# Designing a minibinder for TusB

The target is the sulfurtransferase TusB from Vibrio.

Target sequence: MLHIVKDTAKLALAQRYCLAEDSIILVEEAVYMSNPSAGSFLLLDDLNRVYVLLEDLCARGVQDLCSVQITKVDFSGLVELTTNHEKSITW

Starting binder sequence: SMPKLRNKKKALIIIAESFMRRAKELMKKDPKREKEYKELYNEAKKLLKKIEEAPDENEILDKLFEELMKLKKVVEKFIKALQ

Predicted structure:
Amino acid sequence: MLHIVKDTAKLALAQRYCLAEDSIILVEEAVYMSNPSAGSFLLLDDLNRVYVLLEDLCARGVQDLCSVQITKVDFSGLVELTTNHEKSITW
Amino acid sequence: SMPKLRNKKKALIIIAESFMRRAKELMKKDPKREKEYKELYNEAKKLLKKIEEAPDENEILDKLFEELMKLKKVVEKFIKALQ
Repeated sequence: MLHIVKDTAKLALAQRYCLAEDSIILVEEAVYMSNPSAGSFLLLDDLNRVYVLLEDLCARGVQDLCSVQITKVDFSGLVELTTNHEKSITW
Repeated sequence: SMPKLRNKKKALIIIAESFMRRAKELMKKDPKREKEYKELYNEAKKLLKKIEEAPDENEILDKLFEELMKLKKVVEKFIKALQ
């Protein structure tokens, strides 16, 4: 399942529903969580399954602050991620 | 599959909504070009409606994605102009 996280307040709940094959993509305001210096970064329990939308990072000027452990994807990569999963939840 | 096409439509909705929010942010940061940013917002909103009303067919969704990518170039042009 793909977990599309828009709201940082929903990340903890999204992670509770994650199975081993699940992915998380951070979009909109949630992209700030990709920065290791952000307090909310510590809420991410497994960085290997986490993606972040590059265009949302760039719009906020924080693309260079993203953890190297988090995979950046552009809009094409976002569409591809959605086709790699049978189900998705938007948080 | 149909579930994967629904997920793809969700991605296109996210992209269209991202452009609408950026247009709003640009209006706040650069009120001198408010008219241009409002036009961008309205174009993104029209595309959002098209996406929401589109059948779950891959060829149609791919065409809508290409329309979104044309609008992306307009958004990037405005963002670059403020740097």

Every structure and effect on binding here is a computed estimate, presumably reasonable but never measured.

1. Problem: Binder E17 forms a salt bridge with target K6 and lies near the like-charged target E28. What does E17D do to predicted affinity? Solution: It lowers it. D17 stays near E28 but loses the bridge, probably because the shorter side chain cannot reach K6.

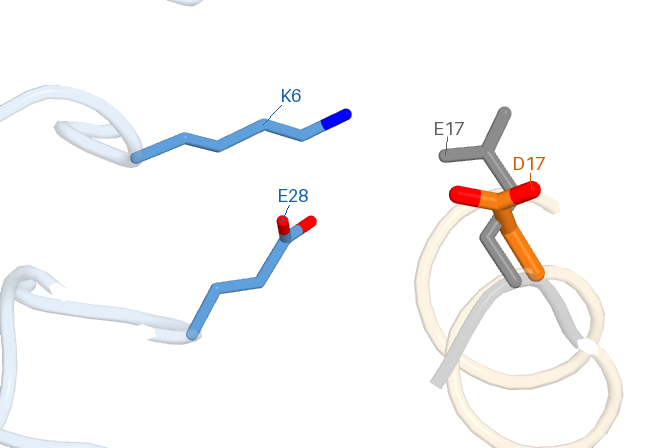
E17D beside target K6 and E28, with the old side chain gray, the new one orange and target residues blue. The close-ups each come from a single predicted structure, whose polar contacts are dashed; only those that persist from model to model count as bonds in the text.

2. Problem: Binder I15, in helix 1, rests against target F75. With I15L, is the binder predicted to become less sticky? Solution: Yes, far less sticky. No reliable binding pose emerges. Leucine is the same size but branches differently, which suggests that shape matters here.

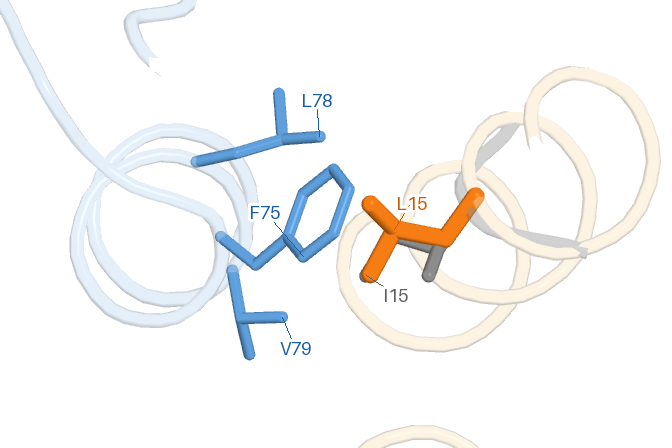
I15L laid onto the earlier pose, with target F75, L78 and V79.

3. Problem: Would I15A, at that same contact with target F75, likely compromise the binder's hold? Solution: Unlikely; the predicted hold stays about the same, and the starting design remains the current lead. A15 still touches F75, which gains a contact with binder S18 and loses one with binder K72. The site apparently tolerates a smaller side chain.

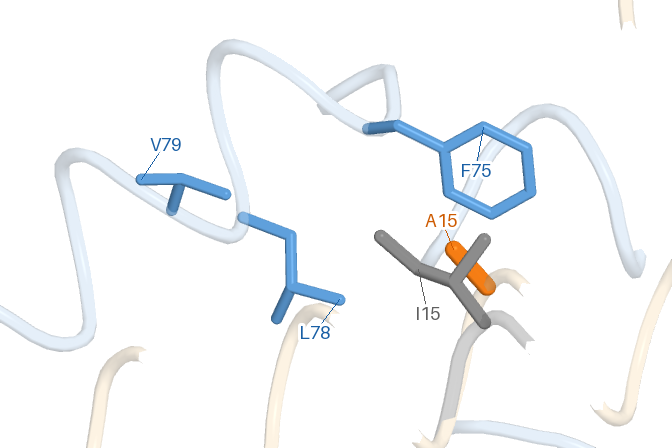
I15A with target F75, L78 and V79.

4. Problem: Binder I14 nestles against target I4 and L78. What does I14A do to predicted affinity? Solution: It lowers it sharply. The binder has no dependable placement, probably because alanine leaves this hydrophobic patch unfilled.

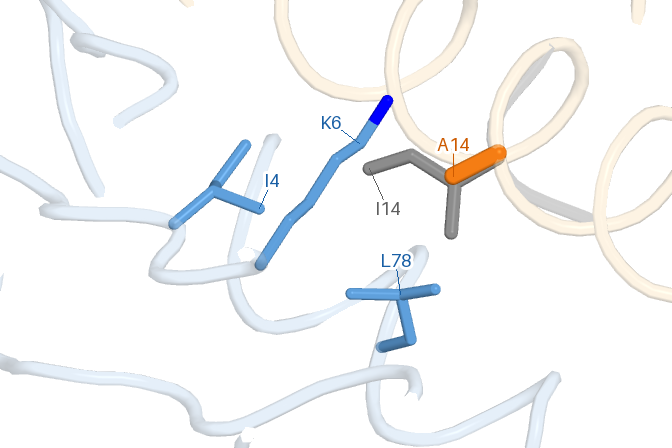
I14A laid onto the earlier pose, with target I4, K6 and L78.

5. Problem: Binder K8 lies against target V79 and T83, and binder I14 against target I4 and L78. With K8A and I14M, is the binder expected to become less sticky? Solution: Yes, much less. The complex is too uncertain to read contacts from. Trimming K8 or placing flexible methionine at 14 could be responsible, and this design cannot separate them.

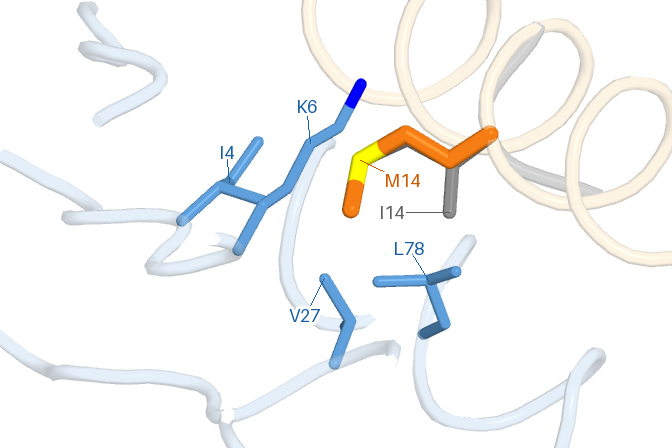
I14M laid onto the earlier pose, with target I4, K6, V27 and L78.

6. Problem: Would I14F, again facing target I4 and L78, likely compromise the hold? Solution: Unlikely; the predicted hold tightens greatly, and this design becomes the current lead. F14 keeps target L78 and trades I4 for target V27 and L53. The broad aromatic ring probably fills the hydrophobic patch more completely.

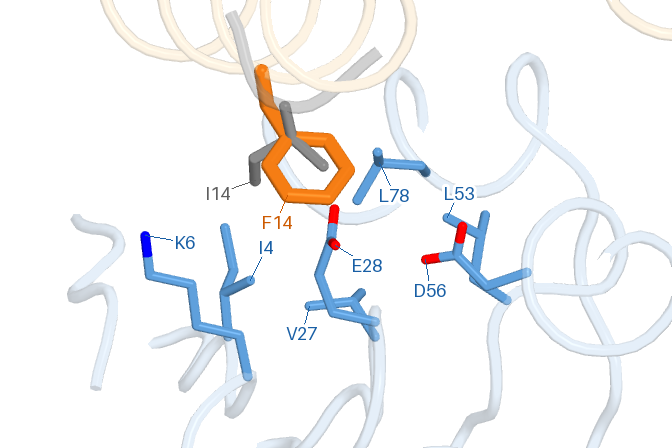
I14F with target I4, V27, L53, L78 and neighboring residues.

7. Problem: Binder R21 forms a salt bridge with target E28, close to positively charged target K6. What does R21K do to predicted affinity? Solution: It lowers it greatly, leaving no trustworthy pose. Since the charge is preserved, arginine's reach or its several hydrogen-bond donors may be what counts.

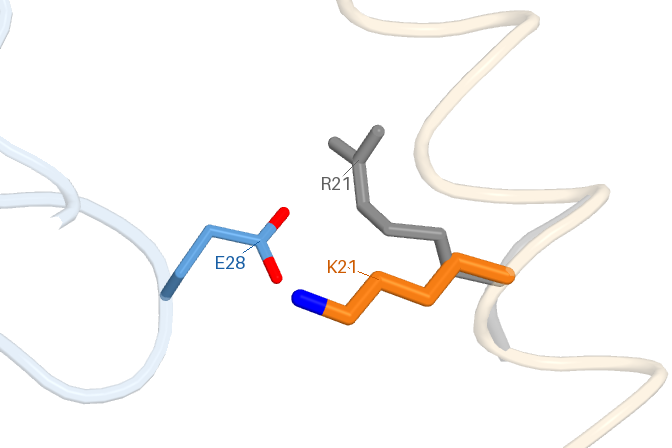
R21K laid onto the earlier pose, with target E28.

8. Problem: With R21Y, which replaces the same partner of target E28, is the binder predicted to become less sticky? Solution: Yes, far less sticky, and its placement is again uncertain. Tyrosine cannot form the salt bridge. Together with R21K, this suggests a need for both the charge and the shape of arginine.

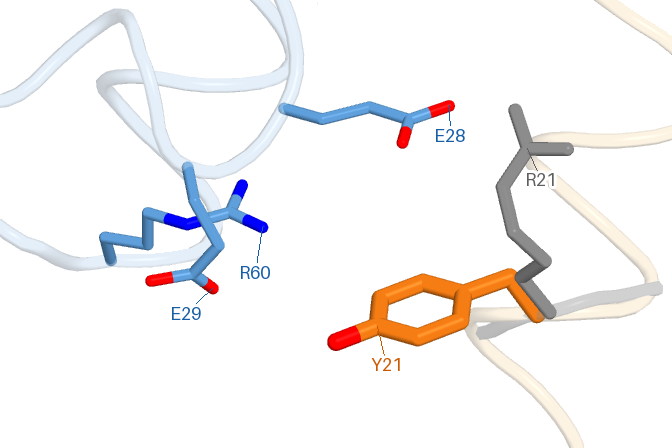
R21Y with target E28, E29 and R60.

9. Problem: Binder I79, in helix 3, touches target A59. Would I79T likely compromise the hold? Solution: Yes, the predicted hold weakens severely. T79 makes no consistent contact with the target, so the smaller, more polar side chain probably gives up a useful hydrophobic anchor.

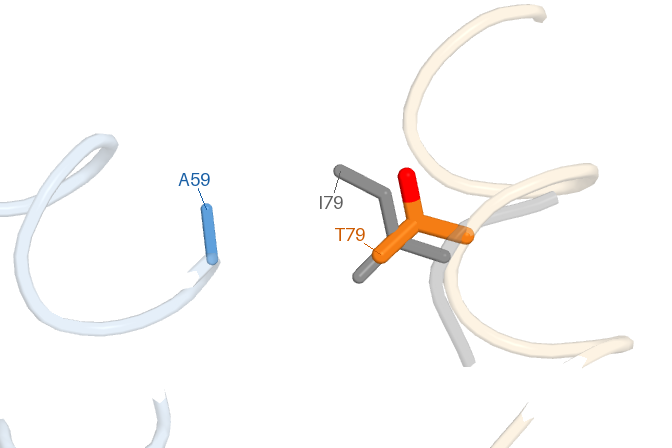
I79T with target A59.

10. Problem: Binder L12, in helix 1, only grazes target V79. What does L12A do to predicted affinity? Solution: It lowers it steeply, and no convincing pose remains. So slight a contact does not explain the loss; leucine may instead support the binder's own fold.

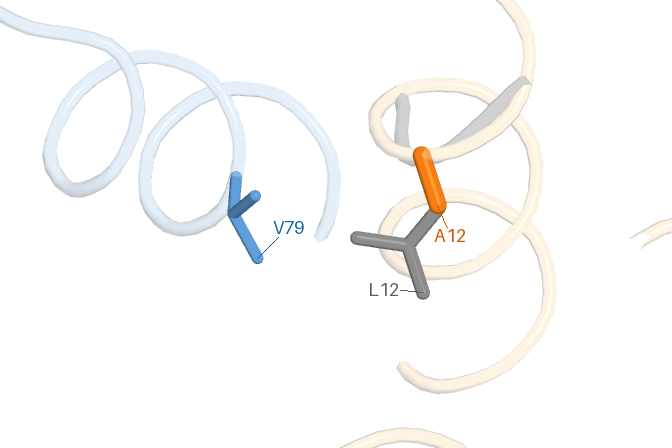
L12A laid onto the earlier pose, with target V79.

11. Problem: Binder I15 still rests on target F75. With I15F, is the binder expected to become less sticky? Solution: Yes, much less, with no reliable placement. Given that alanine is tolerated and leucine is not, the space probably cannot accept a larger or differently branched side chain.

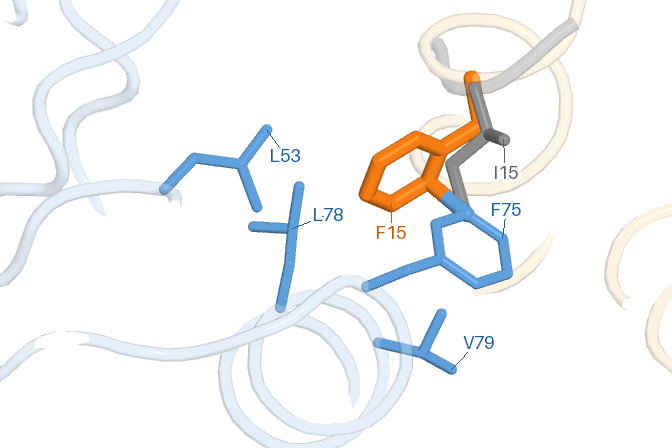
I15F with target L53, F75, L78 and V79.

12. Problem: Binder S18 brushes target E28 and D56. Binder K72, in helix 3, lies against target E55 and F75 and forms a salt bridge with E55. Would S18D with K72G likely compromise the hold? Solution: Yes, the modelled hold is far weaker and the pose uncertain. Aspartate may repel the two nearby acids, while glycine removes the bridging side chain and may loosen the helix. Neither mutation is tested alone.

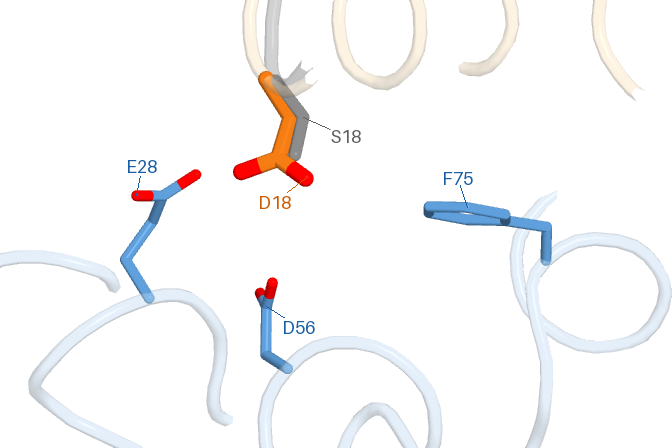
S18D laid onto the earlier pose, with target E28, D56 and F75.

13. Problem: Binder N7 touches target T82 and hydrogen-bonds to the backbone of target T82, H85 and E86. What does N7H do to predicted affinity? Solution: It raises it, and N7H joins I14F in the current lead. H7 keeps only the E86 hydrogen bond but lies against target T82, T83 and E86. Binder F14 gains target I4 and T90 while losing L53, and binder R21 now touches target K6. Broader packing may outweigh the lost bonds.

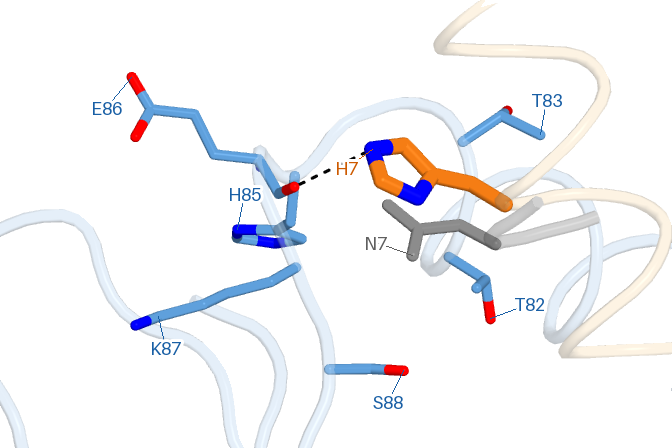
N7H with target T82, T83, H85, E86, K87 and S88.

14. Problem: Binder K8 contacts target V79 and T83, and binder S18 now hydrogen-bonds to target E28. With K8L and S18G, is the binder predicted to become less sticky? Solution: Yes, far less, and no clear pose emerges. Glycine lacks serine's hydroxyl and may destabilize helix 1, while leucine may fit poorly at 8. Either or both could be responsible.

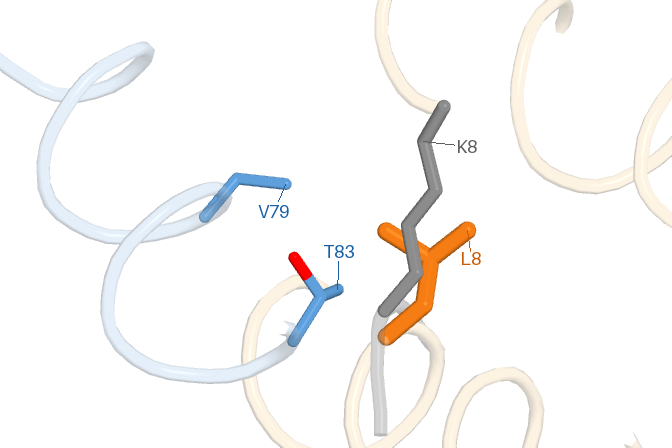
K8L with target V79 and T83.

15. Problem: Binder F19, in helix 1, sits against target F75. Would F19I likely compromise the hold? Solution: Yes, the predicted loss is large. I19 has no lasting target contact, and binder F14 loses target I4 and T90. Binder H7 also trades target T83 for K87. The ring at 19 probably provides the reach to F75 that keeps the helix seated.

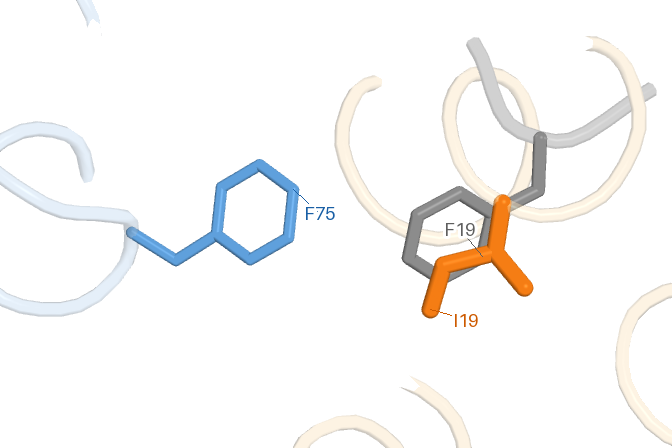
F19I with target F75.

16. Problem: Binder H7 contacts target T82, T83 and E86, while binder F14 covers target I4, V27, L78 and T90. What do H7Q and F14I together do to predicted affinity? Solution: They lower it. Q7 touches target T82, E86 and K87 and hydrogen-bonds to target S88, but I14 only skims I4 and L78. Losing the ring at 14 is a plausible cause given design 6, though H7Q may contribute.

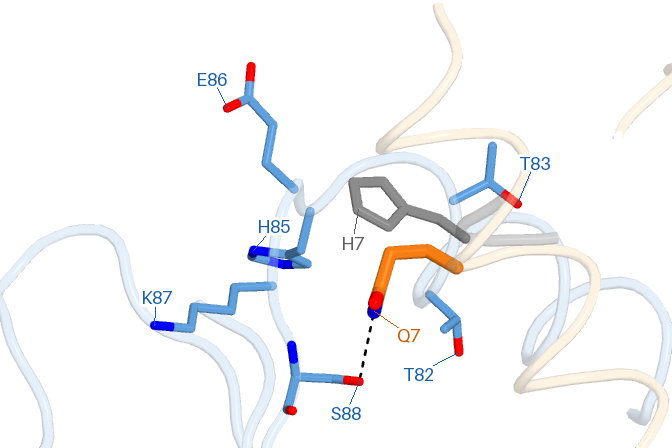
H7Q with target T82, T83, H85, E86, K87 and S88.

17. Problem: Binder H7 lies against target T82, T83 and E86, and binder S18 hydrogen-bonds to target E28. With H7N and S18H, is the binder predicted to become less sticky? Solution: No, it is predicted to be stickier, and it becomes the current lead. N7 hydrogen-bonds to the backbone of target H85 and E86. H18 fits against target E28, D56 and F75 and hydrogen-bonds to D56. Only S18H separates this design from the already surpassed design 6, so it earns the credit, probably by filling space while offering the acids a polar partner.

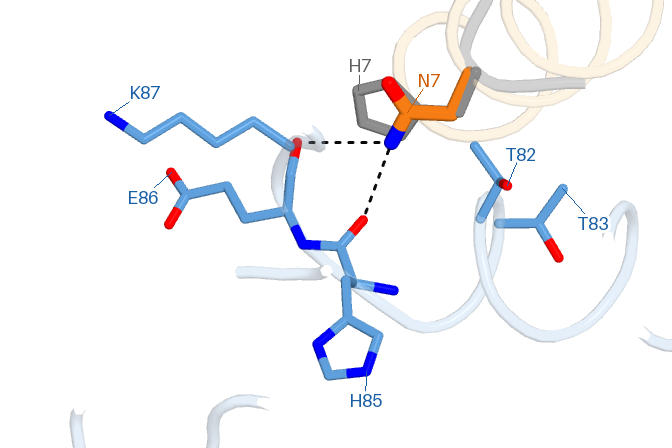
H7N with target T82, T83, H85, E86 and K87.

Design 17 is the best overall. It carries I14F and S18H and is predicted to bind far better than the starting design, with a confidently modelled interface.

Final binder sequence: SMPKLRNKKKALIFIAEHFMRRAKELMKKDPKREKEYKELYNEAKKLLKKIEEAPDENEILDKLFEELMKLKKVVEKFIKALQ

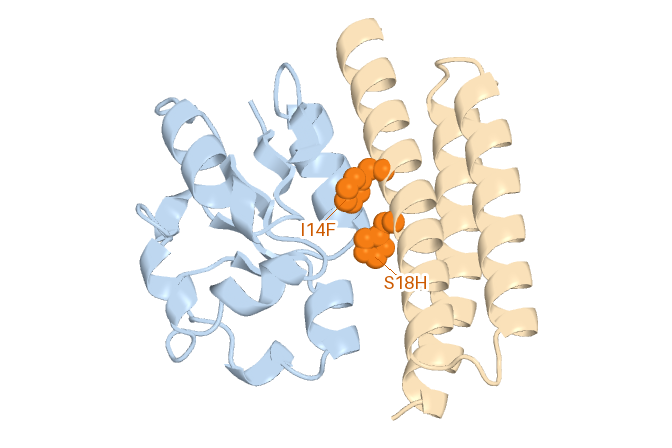
The final complex, with the target pale blue, the binder pale orange and the side chains changed by I14F and S18H as orange spheres.

The predictions favor a binder whose helices 1 and 3 cover the hydrophobic surface around target F75, L78 and V79. In binder helix 1, that means phenylalanine at 14 and 19, with isoleucine or alanine at 15. In helix 3, binder F65, M69 and K72 also meet target F75, and binder I79 reaches target A59. For the polar surroundings, the predictions favor histidine at binder position 18, facing target D56, and arginine at 21, facing target E28. At binder position 7, asparagine or histidine can hydrogen-bond to the target backbone; histidine does better alongside S18 but is untested with H18.

The binder changes that the predictions disfavor are alanine at 12 or 14, leucine or phenylalanine at 15, aspartate at 17, isoleucine at 19, lysine or tyrosine at 21, and threonine at 79. Binder K8 and K72 are changed only in double mutations, all of which fare poorly, so keeping both is the cautious choice.